# Minibinder variants against a Bacteroidota lysophospholipase L1-like esterase

Target esterase: MNKGEKNKRRAFIRTLGLGTLGALAAPYAFSLPAKPVKRDGAPKIILFQGDSITDGGRSYNKDWNHIMGQSFPYLISSRLWFDHIDQQLMFYNRGISGNTVKNLLDRWQPDALDLKPDILSILVGVNDVFAVIKNNNPTTVEEFKLNYEQLIIKTTTALPDVKLVICEPFILPVGQVKENPDRWQQEITPRQAIVKALAKQYNAVFVPLQHVFTDATQKAPADYWIWDGVHPMPAGHELIARQWIKVVKKELGFPR

Starting binder: MSPRDLLSMYMFEFFFFKQQGDRAEAREAARKFREVARDNPDAYEEFKGRMPPANLELLDAALR

None of these binders was made or assayed, so all structures and binding effects are predictions.

## R4V + F12L + D22L

R4V + F12L + D22L — predicted call: far worse than the starting baseline. Binder R4 had rested on target W227, F12 had lain among target F130, Q176, V230 and H231, and D22 had hydrogen-bonded to target N136. The variant could not be placed reliably, and no single swap could be blamed.

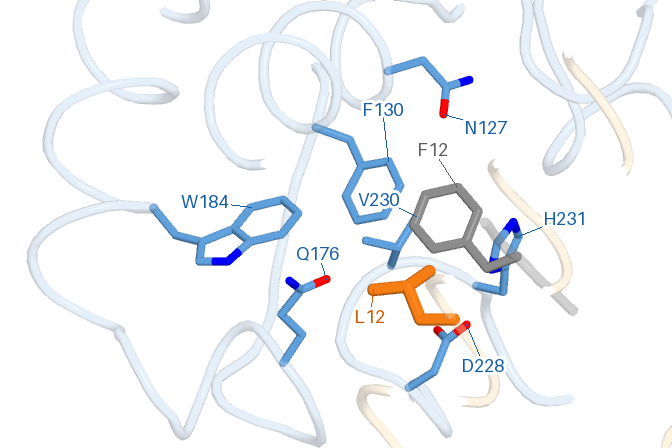
F12L near target F130, Q176, V230 and H231, with the old side chain gray, the new one orange and target residues blue. Each close-up shows one of several predicted models, with close polar atoms joined by dashes; some don't hold up in repeat predictions, and the text doesn't count them.

## E13F + F16T + Q19Y

With E13F + F16T + Q19Y evaluated, the binder was predicted to be far looser than the baseline, and its position was uncertain. The swaps removed E13's salt bridge to target K134, took away the F16 ring beside target N127, F130, A131 and N136, and added bulk by target I96 and G98. Any of these may have hurt.

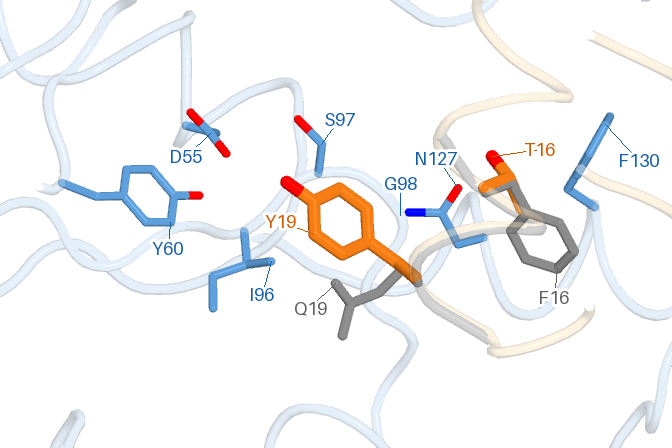
Q19Y and F16T, overlaid on the earlier pose, near target I96, G98, N127 and F130.

## M1Y

With M1Y in place, the binder appeared to roughly match the baseline in predicted binding. The terminal methionine had touched target G175, Q176 and E179, and tyrosine kept the last two. The swap was not retained.

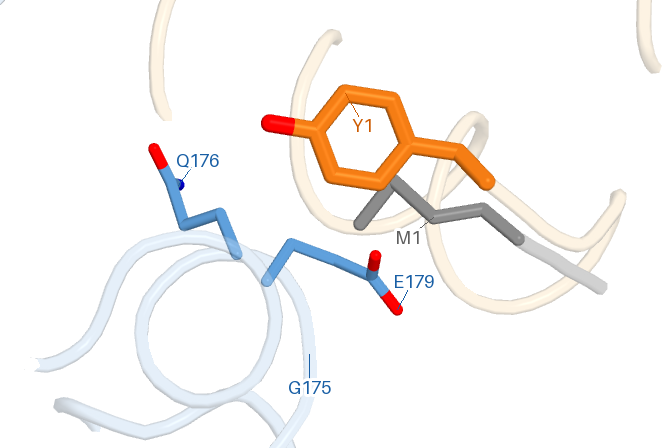
M1Y beside target G175, Q176 and E179.

## F12V

The F12V form was predicted to grip the target far less tightly. No dependable pose remained once the ring against target F130, Q176, V230 and H231 was gone. Valine, short and nonpolar, perhaps neither filled that space nor offered a hydrogen bond in exchange.

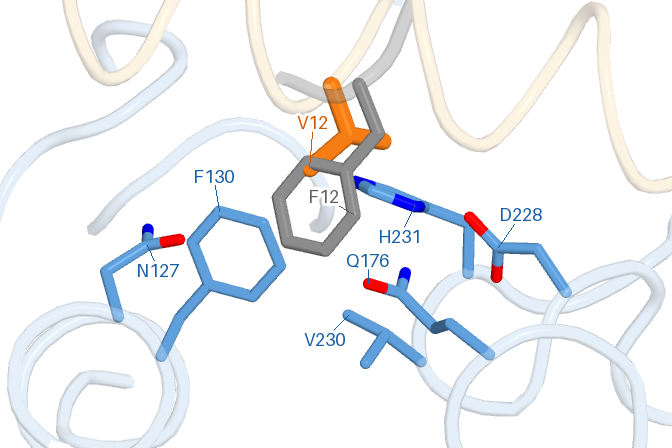
F12V near target F130, Q176, V230 and H231.

## R50V

Adding R50V was expected to make binding tighter. Arginine in binder helix 3 had only grazed target W227, whereas valine sat against both W227 and M233, nonpolar side chains that plausibly suit a compact hydrophobic partner. Binder P52 also reached target G56 and G57, and Q19 gained a hydrogen bond to target N99, though F17 lost touch with target K134. This became the baseline.

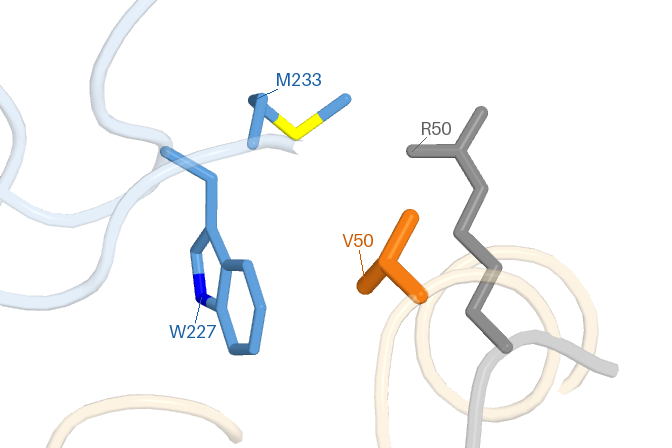
R50V beside target W227 and M233.

## Q19A

Q19A — predicted call: far better. Alanine in binder helix 1 gave up glutamine's contact with target I96 and its hydrogen bond to N99, keeping the G98 contact and a backbone hydrogen bond to N103. Lost contacts did not explain the gain, but a small side chain may have fitted more easily against this target loop. Q19A joined R50V in the baseline.

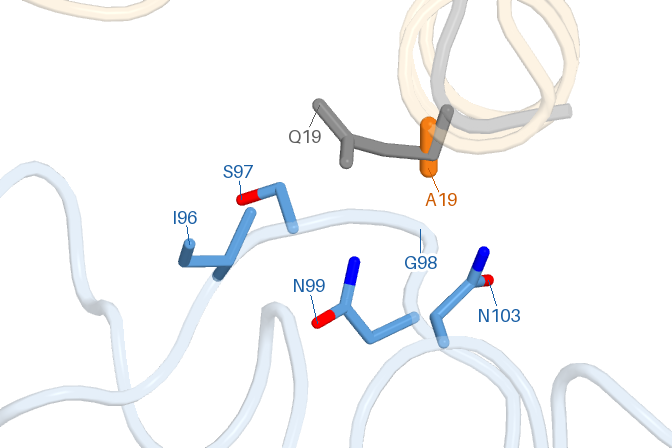
Q19A beside target I96, G98, N99 and N103.

## V50R

The reversion V50R yielded a looser predicted binder than the baseline. Arginine now reached both target W227 and M233, as valine had, and binder S8 traded simple contact with target D228 for a hydrogen bond. Reaching the same partners was apparently not enough, perhaps because a long, charged side chain suited them poorly. Valine stayed.

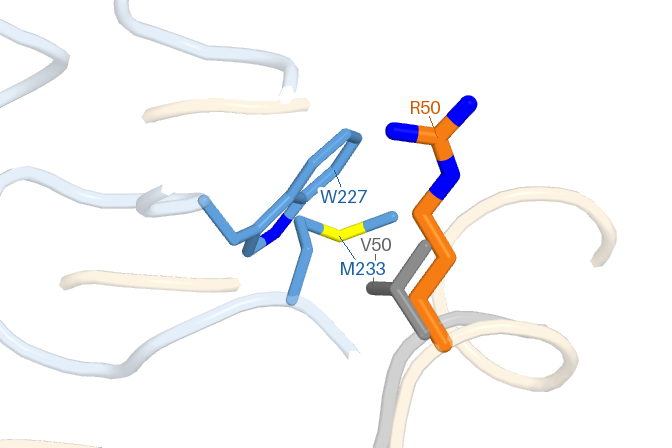
V50R beside target W227 and M233.

## V50L

With V50L in place, the binder was predicted to underperform the baseline. Leucine also touched target W227 and M233, but binder R4 lost its salt bridge to target D223 and its contact with W227, while S8 and F47 settled against that tryptophan. The extra bulk may have shifted the binder, suggesting that size mattered alongside hydrophobicity.

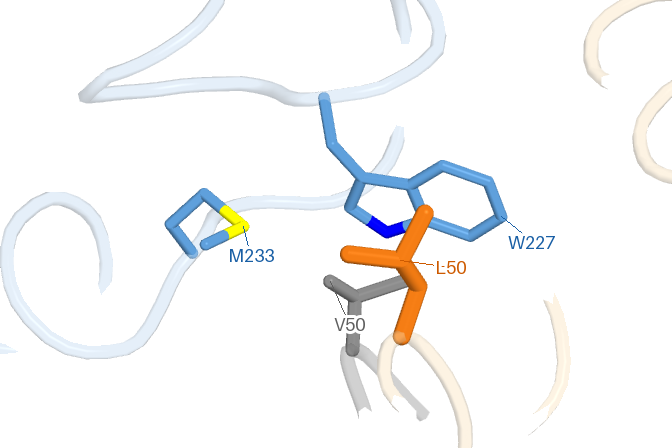
V50L beside target W227 and M233.

## F12T + P52Y + P53L

The F12T + P52Y + P53L form gripped the target more tightly in the prediction. T12 kept target F130 and H231, lost V230 and hydrogen-bonded to Q176, something the similarly sized valine's side chain could not do. Y52, in a binder loop, kept target G56, G57 and Q70 and added a hydrogen bond to the Q70 backbone. L53 made no lasting contact, and binder S8 and Q20 lost hydrogen bonds to target W227 and G98, respectively. The new polar bonds may have helped, but no swap was isolated. All three entered the baseline.

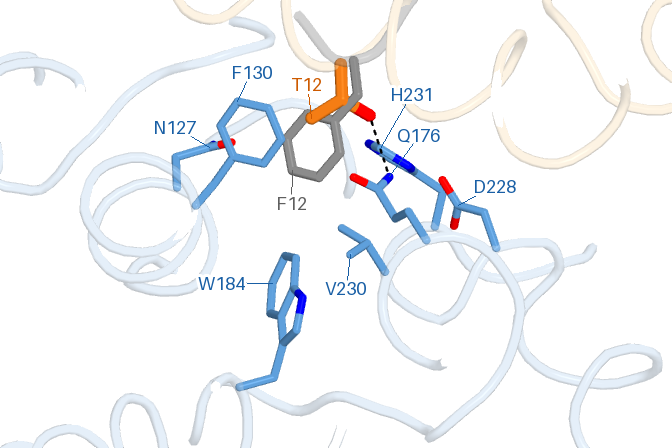
F12T near target F130, Q176, V230 and H231.

## E46P

Adding E46P was expected to make binding much weaker. Glutamate had leaned on target W227, and proline lost that contact. Binder S8 and F47 met W227 instead, while M9 left target Q176. Proline lacks a backbone hydrogen-bond donor and may have distorted helix 3.

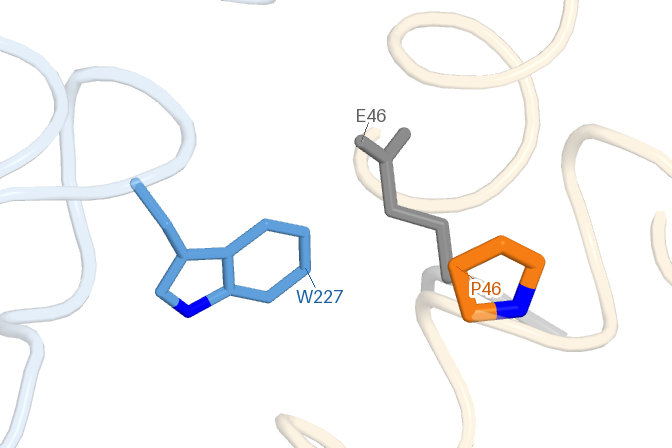
E46P beside target W227.

## E13D + F17L + V50S

E13D + F17L + V50S — predicted call: far worse. D13 kept the salt bridge to target K134 but no longer nestled against it, L17 only brushed target N136, and S50 lost target M233. The salt bridge from binder R4 to target D223 also disappeared. All three side chains had shrunk, probably loosening the fit, though their shares could not be separated.

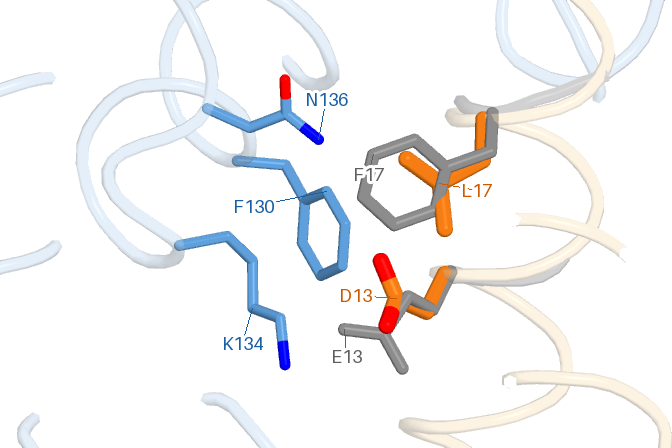
E13D and F17L near target F130, K134 and N136.

## E57D

E57D produced a binder predicted to be about as tight as the baseline. Neither acid at this helix 4 position held a lasting contact with the target, consistent with the lack of effect. Glutamate stayed.

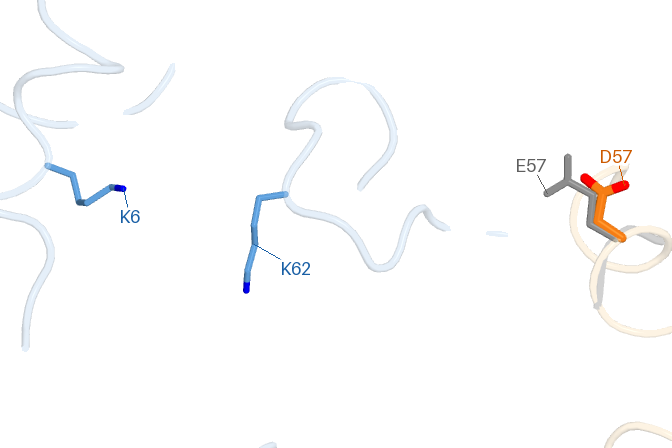
E57D with target K6 and K62.

## M9F + Q20P + A54D

With M9F + Q20P + A54D in place, the binder was predicted to fall far short of the baseline and had no reliable placement. M9 had touched target Q176, Q20 had hydrogen-bonded to target N103, and A54 had lain against target G57. Added bulk, a proline in helix 1 or a charge at a close contact could each have been responsible.

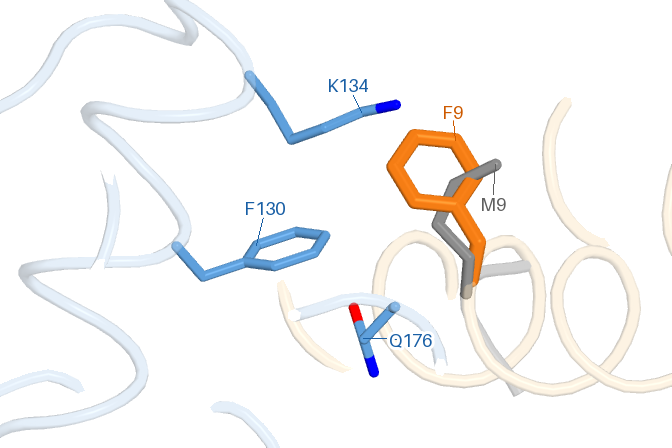
M9F, overlaid on the earlier pose, near target F130, K134 and Q176.

## D5L

The D5L form was predicted to grip the target far less tightly. Aspartate had touched target G175 and sat near the like-charged E179; leucine touched both without that repulsion. However, binder R4 lost target D223 and W227, and S8 rearranged its contacts. The aspartate may have helped position the start of helix 1.

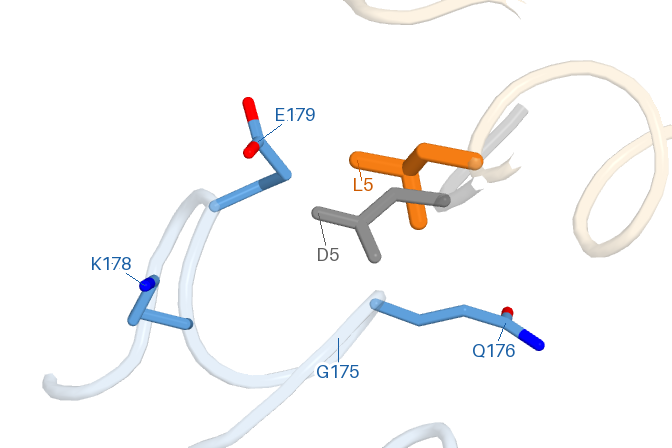
D5L near target G175, Q176, K178 and E179.

## R4I

Adding R4I was expected to make binding weaker. Arginine had formed a salt bridge with target D223, hydrogen-bonded to the W227 backbone and rested on that tryptophan. Isoleucine, shorter and uncharged, did none of this. Binder S8 gained hydrogen bonds to target Q176 and D228, but these apparently did not compensate, and M9, T12 and E46 each lost a contact.

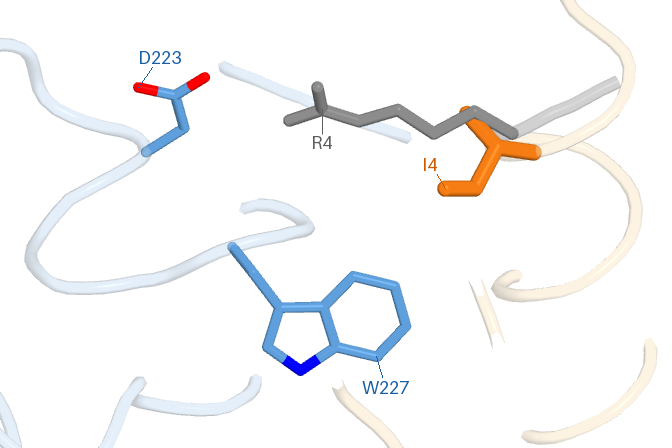
R4I beside target D223 and W227.

## What the predictions favored

The best design carried F12T + Q19A + R50V + P52Y + P53L. It had a confidently modelled interface and was predicted to bind far better than the start.

Final binder: MSPRDLLSMYMTEFFFFKAQGDRAEAREAARKFREVARDNPDAYEEFKGVMYLANLELLDAALR

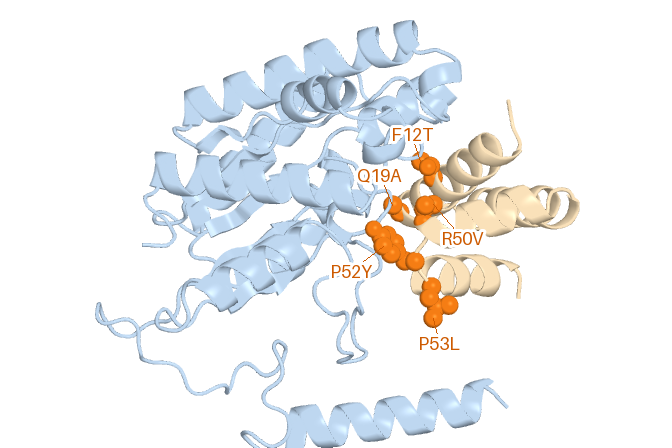
The final complex, with the target pale blue, the binder pale orange and the changed side chains as orange spheres.

The clearest predicted preferences were for small alanine at binder position 19, against target G98, and compact, nonpolar valine at 50, against target W227 and M233. The models also favored arginine at 4, reaching target D223 and W227, with D5 and E46 left intact.

Facing target F130 and Q176, position 12 accepted phenylalanine or, alongside Y52 and L53, a hydrogen-bonding threonine. Binder E13, F16 and F17 covered the target surface around F130, K134 and N136, Q20 bonded to target N103, and Y52 met the target's G56, G57 and Q70, although none was varied alone. Positions 1 and 57 tolerated the swaps tried.

The predictions argued against valine at 12, leucine or arginine at 50, proline at 46, and aliphatic replacements for the charged residues at 4 and 5.